The target was a phage protein from Flavobacteriales.

Target sequence: MKRQNKYRKFQLQQKNIEALEKENSRFKRVYSEYENMSNELWNLENSNGEPVPDDFINAMVLQASYLEDEIEDWLLQFNEKKTKIQH

Starting nanobody, numbered sequentially along the chain: EVQLLESGGGEVQPGGSLRLSCAASGFTVGPNNVHWYRQAPGKQREWVSTIFWDGIILYASSVKGRFTISRDNAKNTLYLQMSSLRAEDTAVYYCAKARGSSALGSASWYWGQGTLVTVKP

Predicted starting complex, target first:
């Protein structure tokens, strides 16, 4: 039984992400860190009921949100470029 | 082989300051997430601070505003500047890195040997 990983928010944008990863090494690193962190946070929340009330977990959630914001900015700019090119 | 070597611990009065160092070998500090933890006698190991690969810095709430994490990439060294020290800061301080690219160490962690900080009552 699989639930959607709530920390992974870009599944509908995967083609754009793949294009950005090919174009830009900074973006590739950002997305890799985001994916690793999101998967680990999900695994911690869904491991056998052990709560992890830790300043570290909260810090990781905050860092993931910063990475998410950067990815959103990259995707926004990428989509704007595609619109201009299609003129 | 990844190795971490802490130094700079000692005895200090309440309100005092210390600077801890962590010399790293076997990896480059700059492009990695690196951390400070501490463990007081009889207590669980507690996260203190992280400097992330992209330069973002986060602190545990108990030390925010009093401790400063930094790194010197030329010396491949992580630092923790501690000020306004309190009795509850007495602990062995460790620098740490998760294995590989793991953010949370789902595999395992590399730890240093630790350096003792004692804040005298």
């Amino acid at each position: 039984m699989k639930r959607q990983n709530k920390y992974r928010k870009f599944q509908l944008q995967q083609k754009n992400i793949e294009a950005l990863e090919k174009e830009n090494s900074r973006f590739k690193r950002v997305y890799s860190e985001y994916e690793n962190m999101s998967n680990e946070l999900w695994n911690l929340e869904n491991s056998n009921g052990e709560p992890v009330p830790d300043d570290f977990i909260n810090a990781m959630v905050l860092q993931a949100s910063y990475l998410e914001d950067e990815i959103e900015d990259w995707l926004l700019q990428f989509n704007e470029k595609k619109t201009k090119i299609q003129h | 082989e990844v190795q971490l070597l802490e130094s700079g611990g000692g005895e200090v009065q309440p309100g005092g300051s210390l600077r801890l160092s962590c010399a790293a070998s076997g990896f480059t500090v700059g492009p990695n997430n690196v951390h400070w933890y501490r463990q007081a006698p009889g207590k669980q190991r507690e996260w203190v601070s992280t400097i992330f690969w992209d330069g973002i810095i986060l602190y545990a709430s108990s030390v925010k505003g009093r401790f400063t994490i930094s790194r010197d990439n030329a010396k491949n060294t992580l630092y923790l500047q501690m000020s306004s020290l309190r009795a509850e800061d007495t602990a062995v301080y460790y620098c740490a890195k998760a294995r590989g690219s793991s953010a949370l160490g789902s595999a395992s962690w590399y730890w240093g040997q630790g350096t003792l900080v004692t804040v005298k009552p």

All structures and binding effects described here come from computation, and none was measured.

## Step 1: W53Q

Owing to W53Q, the predicted complex weakened greatly relative to the starting design, which served as the first template. In the binder's CDR2, Trp53 had lain against the target's helical residues Arg26, Arg29, Val30 and Glu33. With glutamine there, the binder could not be placed reliably. A smaller, polar side chain probably could not replace the broad indole surface.

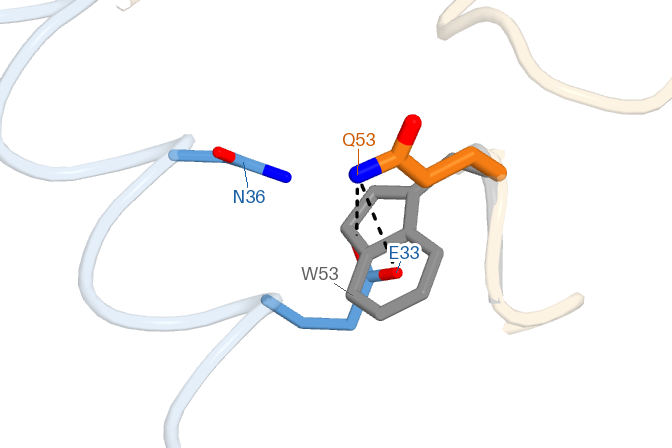
W53Q near target Glu33 and Asn36, with the old binder laid onto the new pose, the old side chain gray, the new one orange and target residues blue. Each close-up shows one of several predicted models, with close polar atoms joined by dashes; some don't hold up in repeat predictions, and the text doesn't count them.

## Step 2: S102V

The modelled interface for S102V was about as good as that of the template, which was kept. In CDR3, Ser102 had hydrogen-bonded to target Glu40. Valine made no lasting contact, and the backbone bond from binder Leu104 to Glu40 also disappeared, suggesting that these two bonds contributed little overall.

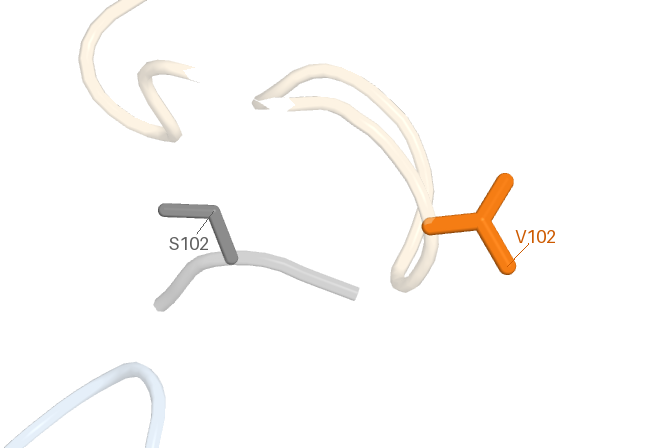
S102V, with the old binder laid onto the new pose and no target residue close enough to draw.

## Step 3: F52V, S106Y

Honestly, the F52V/S106Y mutant looked like a step backward in the prediction. Binder Phe52 had rested on target Met60 and Gln63, whereas valine only grazed Val61 and Glu68 in a different pose. Binder Ser106 had brushed target Glu40, and tyrosine found no steady partner. Losing the ring at 52 may have unseated CDR2, although neither substitution was tested alone.

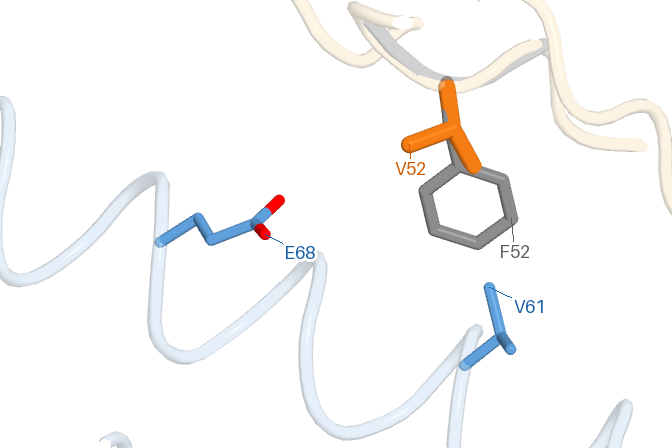
F52V near target Val61 and Glu68, with the old binder laid onto the new pose.

## Step 4: D54M, L104R

Following D54M and L104R, the target was predicted to be bound far worse than by the template. No dependable pose emerged. Binder Asp54 had hydrogen-bonded to target Gln63, while binder Leu104 had sat among target Glu40, Leu41, Leu44, Phe56 and Met60. That largely hydrophobic patch probably suited a charged arginine poorly, though removing the aspartate could also have mattered.

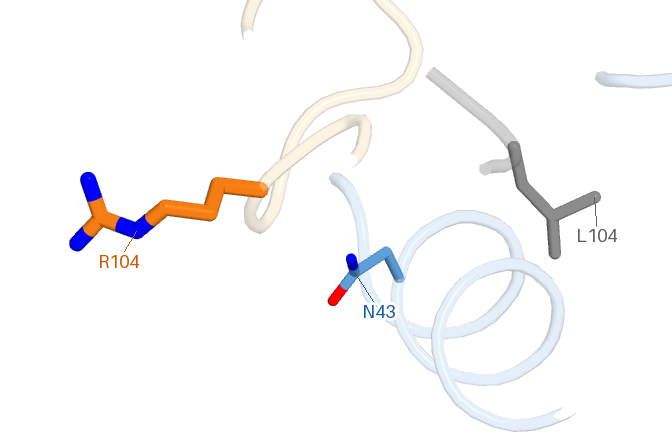
L104R near target Asn43, with the old binder superimposed on the new pose.

## Step 5: D54E, S102P, L104R, S106D

With D54E, S102P, L104R and S106D introduced, the predicted affinity fell sharply. In the template, Asp54 had bonded to target Gln63, and the three CDR3 residues had all reached target Glu40, Ser106 only faintly. The variant's placement was uncertain. Arginine at 104 was again a suspect, but proline might also have distorted the loop.

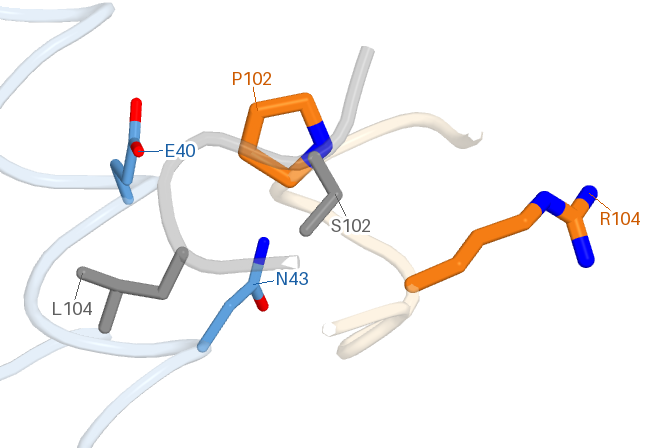
L104R and S102P near target Glu40 and Asn43, with the old binder overlaid on the new pose.

## Step 6: N33H, W53E, L58D, L104M

Owing to N33H, W53E, L58D and L104M, the modelled complex became much weaker and lacked a trustworthy pose. Binder Asn33 had hydrogen-bonded to target Glu33, and binder Leu58 had leaned on target Ala59 and Leu62. Methionine preserved the nonpolar character of 104, but acids replaced two hydrophobic contact residues. Given step 1, losing Trp53 may have been enough.

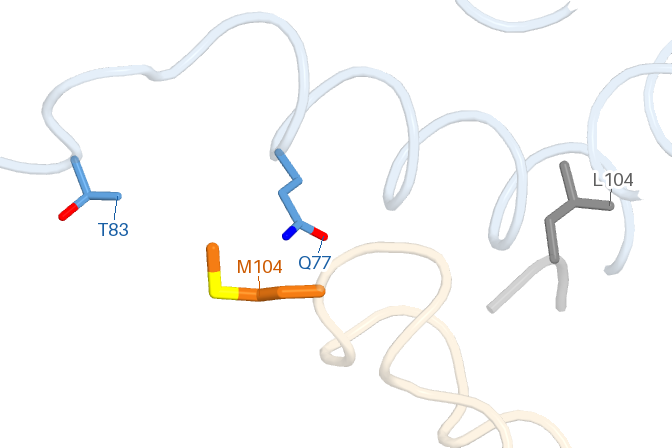
L104M near target Gln77 and Thr83, with the old binder laid onto the new pose.

## Step 7: P31Q, F52H, W53I, L58I

The predicted interface for P31Q, F52H, W53I and L58I was far worse than the template's. Its geometry was too uncertain to assign contacts. The backbone of binder Pro31 had bonded to target Arg29, and the three CDR2 side chains had covered helical surface. Isoleucine kept position 53 hydrophobic, hinting that size and shape mattered too, though the other substitutions clouded that reading.

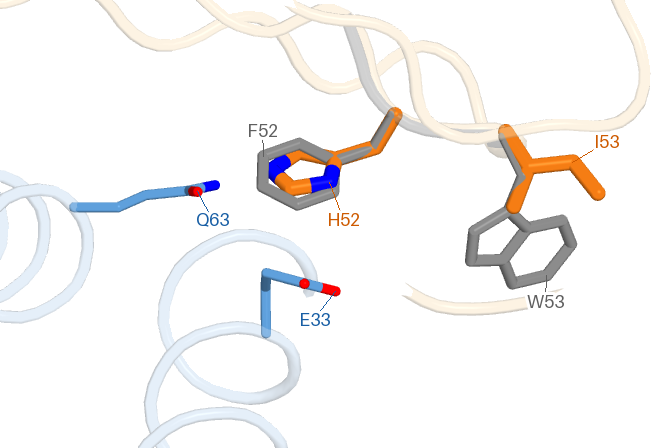
W53I and F52H near target Glu33 and Gln63, with the old binder superimposed on the new pose.

## Step 8: L58R, L104P

The L58R/L104P mutant honestly looked like a large setback in the computation, which yielded no convincing pose. Both binder leucines had covered nonpolar target surface, Leu58 at Ala59 and Leu62, and Leu104 around Leu41 and Phe56. Charge at the first site and a short, rigid residue at the second were both plausible causes.

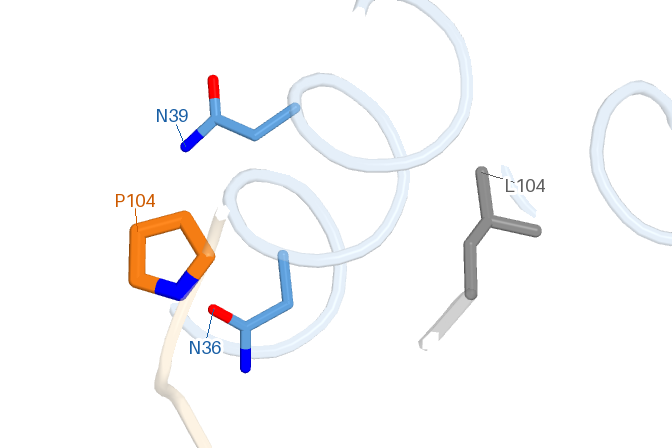
L104P near target Asn36 and Asn39, with the old binder overlaid on the new pose.

## Step 9: G105R

Following G105R, the target was expected to be bound better than by the template, and this variant became the new template. In CDR3, Gly105 had only skimmed target Glu40. Arginine made no persistent contact, and the hydrogen bonds from binder Asn33 to target Glu33 and from binder Ser102 to target Glu40 were lost. The contacts did not explain the gain.

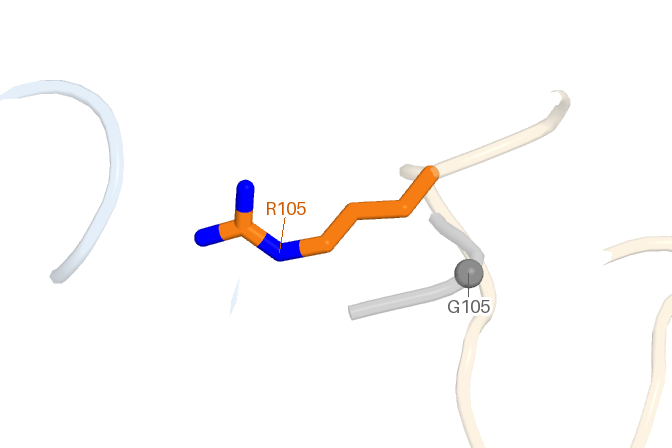
G105R, with no target residue near enough to be drawn.

## Step 10: I56V, S106P

With I56V and S106P introduced, the computed affinity rose, and both were carried forward. Binder Val56 kept isoleucine's contacts with target Gln63 and Tyr66. Binder Pro106 lightly touched target Val52, where serine had lacked a steady partner.

Elsewhere, binder Arg105 formed a salt bridge with target Glu40 and binder Leu58 settled against target Leu62, while binder Ser61 lost its bonds to target Asp55. Proline may have helped orient the neighboring arginine, but the two substitutions were not separated.

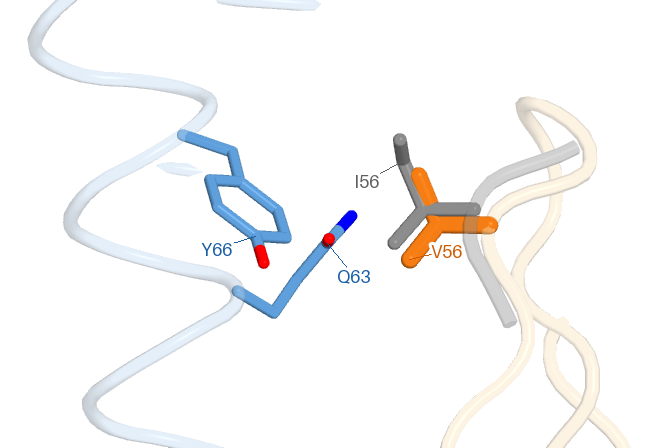
I56V beside target Gln63 and Tyr66.

## Step 11: P31D, S102N, L104M, P106S

Owing to P31D, S102N, L104M and P106S, the predicted complex strengthened, and all four entered the template. In CDR1, Asp31 kept the backbone bond to target Arg29 and added a salt bridge to it. Binder Asn102, like the serine before it, hardly reached target Glu40. Binder Met104 lost leucine's backbone bond to Glu40 but filled the same patch and also reached target Ile57. The backbone of binder Ser106 bonded to target Glu50.

Binder Arg105 gave up its salt bridge and now lay along target Leu44, Gly49 and Glu50, hydrogen-bonding to Ser47. Binder Ser101 gained a backbone bond to target Asn36, and binder Ala103 closed against target Glu40. The new charge pair and a reseated CDR3 could each have contributed.

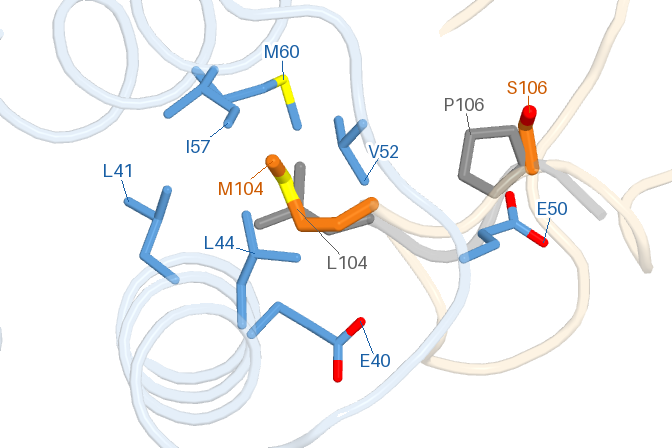
L104M and P106S among target Glu40, Leu41, Leu44, Glu50, Val52, Ile57 and Met60.

## Step 12: H35N, R105Y

For H35N with R105Y, the computed interface was much poorer than that of the template. Binder His35 had touched target Phe56, and binder Arg105 had engaged the target loop around Ser47. Neither replacement held a contact. Binder Ser101 and Ala103 also lost their backbone bonds to the target, suggesting a wider loosening of CDR3 that renewed bonds from binder Ser61 to target Asp55 did not offset.

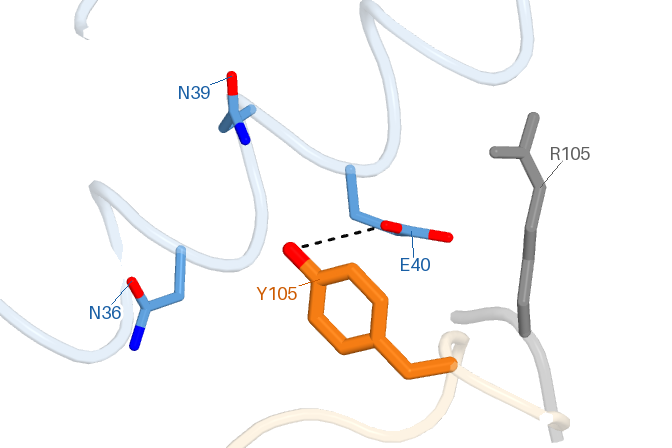
R105Y near target Asn36, Asn39 and Glu40, with the old binder laid onto the new pose.

## Step 13: M104L

Honestly, the M104L mutant looked like a wash in the prediction, so Met104 stayed. Both side chains contacted target Glu40, Leu41, Phe56 and Met60, with leucine reaching Leu44 in place of Ile57. CDR3 traded bonds to target Asn36 and Glu40 for additional ones to Glu50. The patch appeared to accept either aliphatic residue, so methionine was unlikely to explain step 11 by itself.

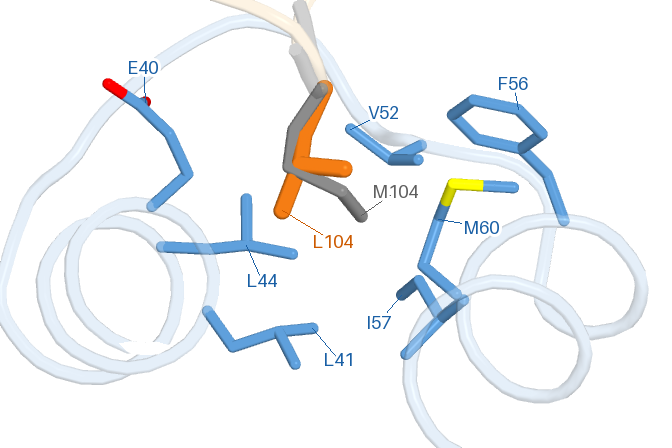
M104L among target Glu40, Leu41, Leu44, Val52, Phe56, Ile57 and Met60.

## Step 14: T50S, V56A, L58I, R105A

Following T50S, V56A, L58I and R105A, predicted binding was far weaker than with the template. On the binder, position 50 lost its faint contact with target Phe56, Ala56 left target Tyr66 and scarcely met Gln63, and Ile58 kept target Ala59 but not Leu62. Ala105 retained none of arginine's contacts, and binder Asp54 lost its bond to target Gln63. Thinner contact across both CDR2 and CDR3 was the likely cost.

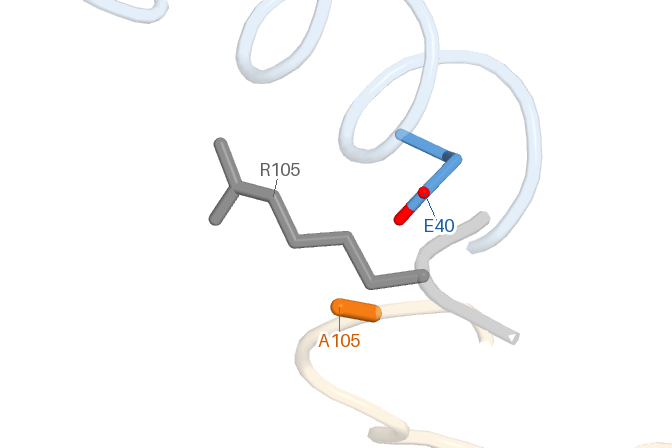
R105A near target Glu40, with the old binder superimposed on the new pose.

## Step 15: W53D, S101H, N102K, A103N

With W53D, S101H, N102K and A103N introduced, the modelled affinity dropped steeply, and no reliable arrangement was found. Binder Ser101 and Ala103 had made backbone bonds to target Asn36 and Glu40, with Asn102 at the margin. Larger side chains might have crowded this stretch, but exchanging the binder's Trp53 for a small acid could alone have accounted for the result.

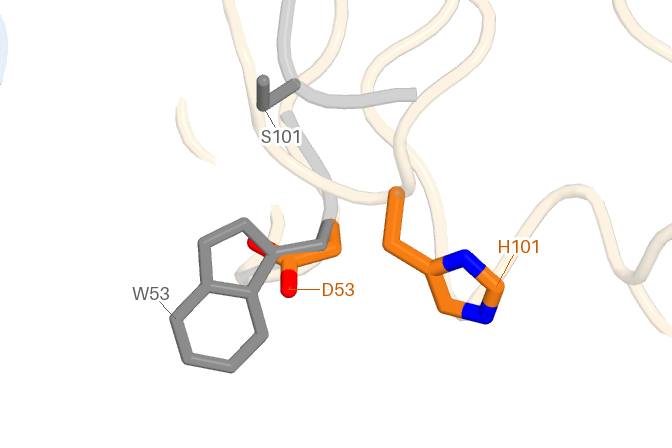
W53D and S101H, with the old binder overlaid on the new pose and no target residue within drawing range.

## Step 16: L58F, M104L, A107E, W109F

Owing to L58F, M104L, A107E and W109F, the computed complex weakened. Binder Phe58 kept leucine's partners and added target Gln63, while Leu104 had been neutral alone. Binder Glu107 lost alanine's backbone bond to target Glu50, possibly through charge repulsion. Target Phe56 lost its contacts with binder positions 104 and 109, which may also have hurt.

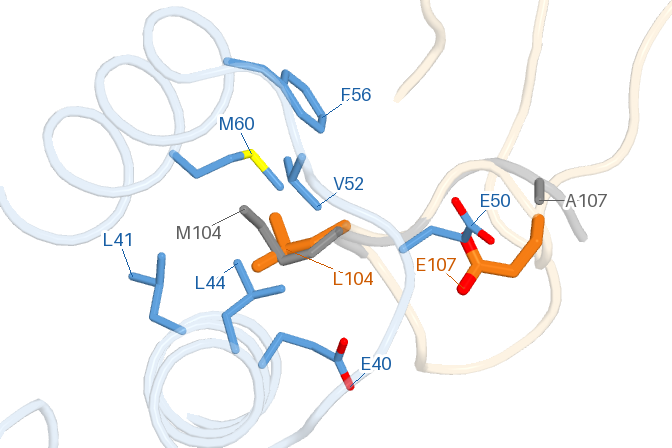
M104L and A107E with target Glu40, Leu41, Leu44, Glu50, Val52, Phe56 and Met60.

## Step 17: T50S, V56I, S101F, R105S

The interface predicted for T50S, V56I, S101F and R105S ranked far below the template's. Binder Ile56 kept valine's partners, and binder Phe101 exchanged a backbone bond for packing against target Asn36, Met37, Glu40 and Met60. Neither new serine held a contact, however. Binder Phe52 also left target Met60, and binder Met104 left target Leu41. The new ring may have displaced these neighbors, compounding the loss of arginine.

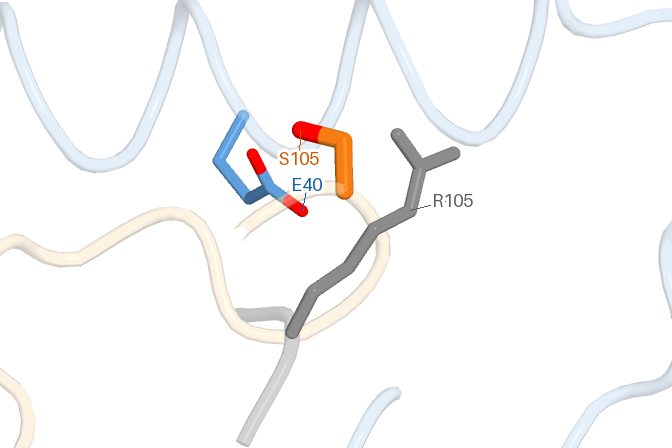
R105S near target Glu40, with the old binder laid onto the new pose.

## Step 18: S101G, A103S, R105Y, W109Y

The S101G/A103S/R105Y/W109Y mutant frankly looked like a step backward in the model. Binder Tyr105 covered much of arginine's site and bonded to target Ser47, though no longer to its backbone. Binder Gly101, Ser103 and Tyr109 kept only glancing contact with target Asn36, Glu40 and Phe56, respectively. Several small losses across CDR3 probably added up.

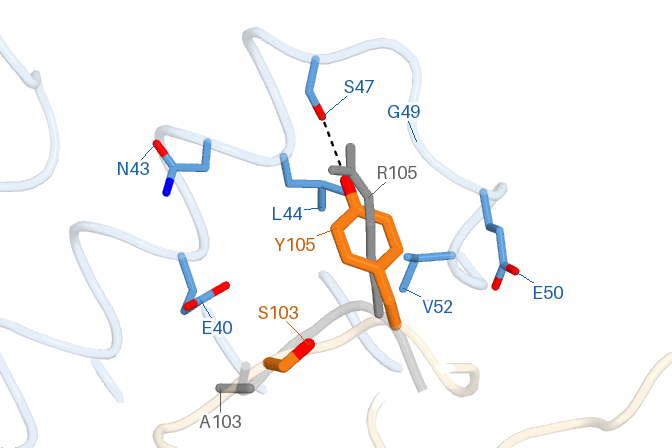
R105Y and A103S with target Glu40, Asn43, Leu44, Ser47, Gly49, Glu50 and Val52.

## Step 19: W53Y, N102T, R105Y, S106F

Following W53Y, N102T, R105Y and S106F, the target was predicted to be bound less well than by the template. Binder Tyr53 kept target Arg29 and Glu33 but missed Arg26 and Val30. Binder Tyr105 touched target Ser47 and Pro51 without arginine's hydrogen bonds, and the backbone bonds of binder Ser101 and Ala103 vanished. Binder Thr102 gained packing around target Met37, and binder Phe106 along target Glu50 to Pro53, but this apparently did not compensate.

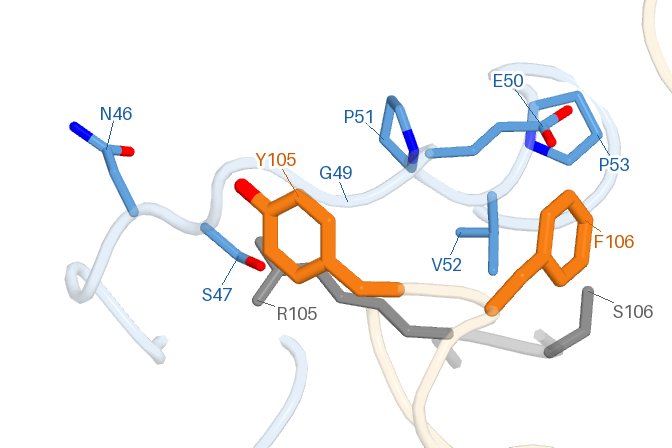
R105Y and S106F beside target Asn46, Ser47, Gly49, Glu50, Pro51, Val52 and Pro53.

## The best design

The template from step 11 ranked best overall, with predicted binding far better than that of the start. It carried P31D, I56V, S102N, L104M and G105R, position 106 having returned to serine.

Final sequence: EVQLLESGGGEVQPGGSLRLSCAASGFTVGDNNVHWYRQAPGKQREWVSTIFWDGVILYASSVKGRFTISRDNAKNTLYLQMSSLRAEDTAVYYCAKARGSNAMRSASWYWGQGTLVTVKP

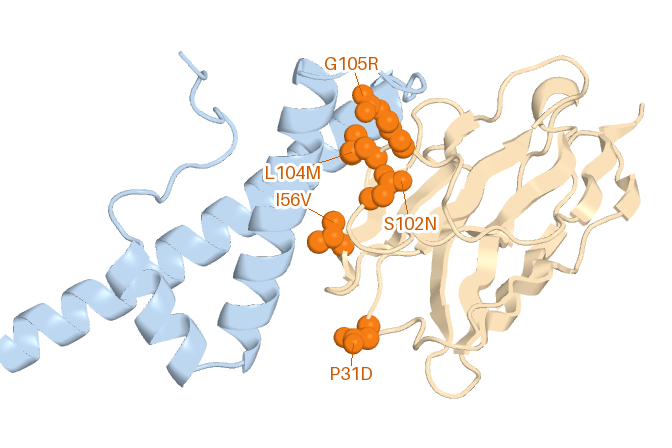
The whole final complex, with the target pale blue, the binder pale orange and side chains that differ from the start as orange spheres.

## What the predictions favored

In CDR2, the predictions favored tryptophan at 53, spread across the target helix from Arg26 to Glu33. This was the only position where a lone substitution caused a large loss. The best design also had aromatic Phe52, hydrogen-bonding Asp54 and aliphatic Val56 and Leu58 against the target helix from Ala59 to Tyr66. Binder His35, Trp47 and Trp109 gathered around target Phe56, and an acid at binder position 31 paired with target Arg29.

In CDR3, they favored leucine or methionine at 104 for the target's hydrophobic patch at Leu41, Phe56 and Met60. Arginine at 105 helped on its own and, in the best design, reached the target loop around Ser47. Small residues at binder positions 101, 103, 106 and 107 accompanied backbone bonds to target Asn36, Glu40 and Glu50, while position 102 appeared tolerant.

The predictions argued most directly against giving up Trp53. On the evidence of combined substitutions, they also disfavored shrinking Phe52, placing charge at 58 or 104, putting proline at 104 and replacing Arg105. Extra aromatic packing elsewhere did not rescue variants that had lost that arginine.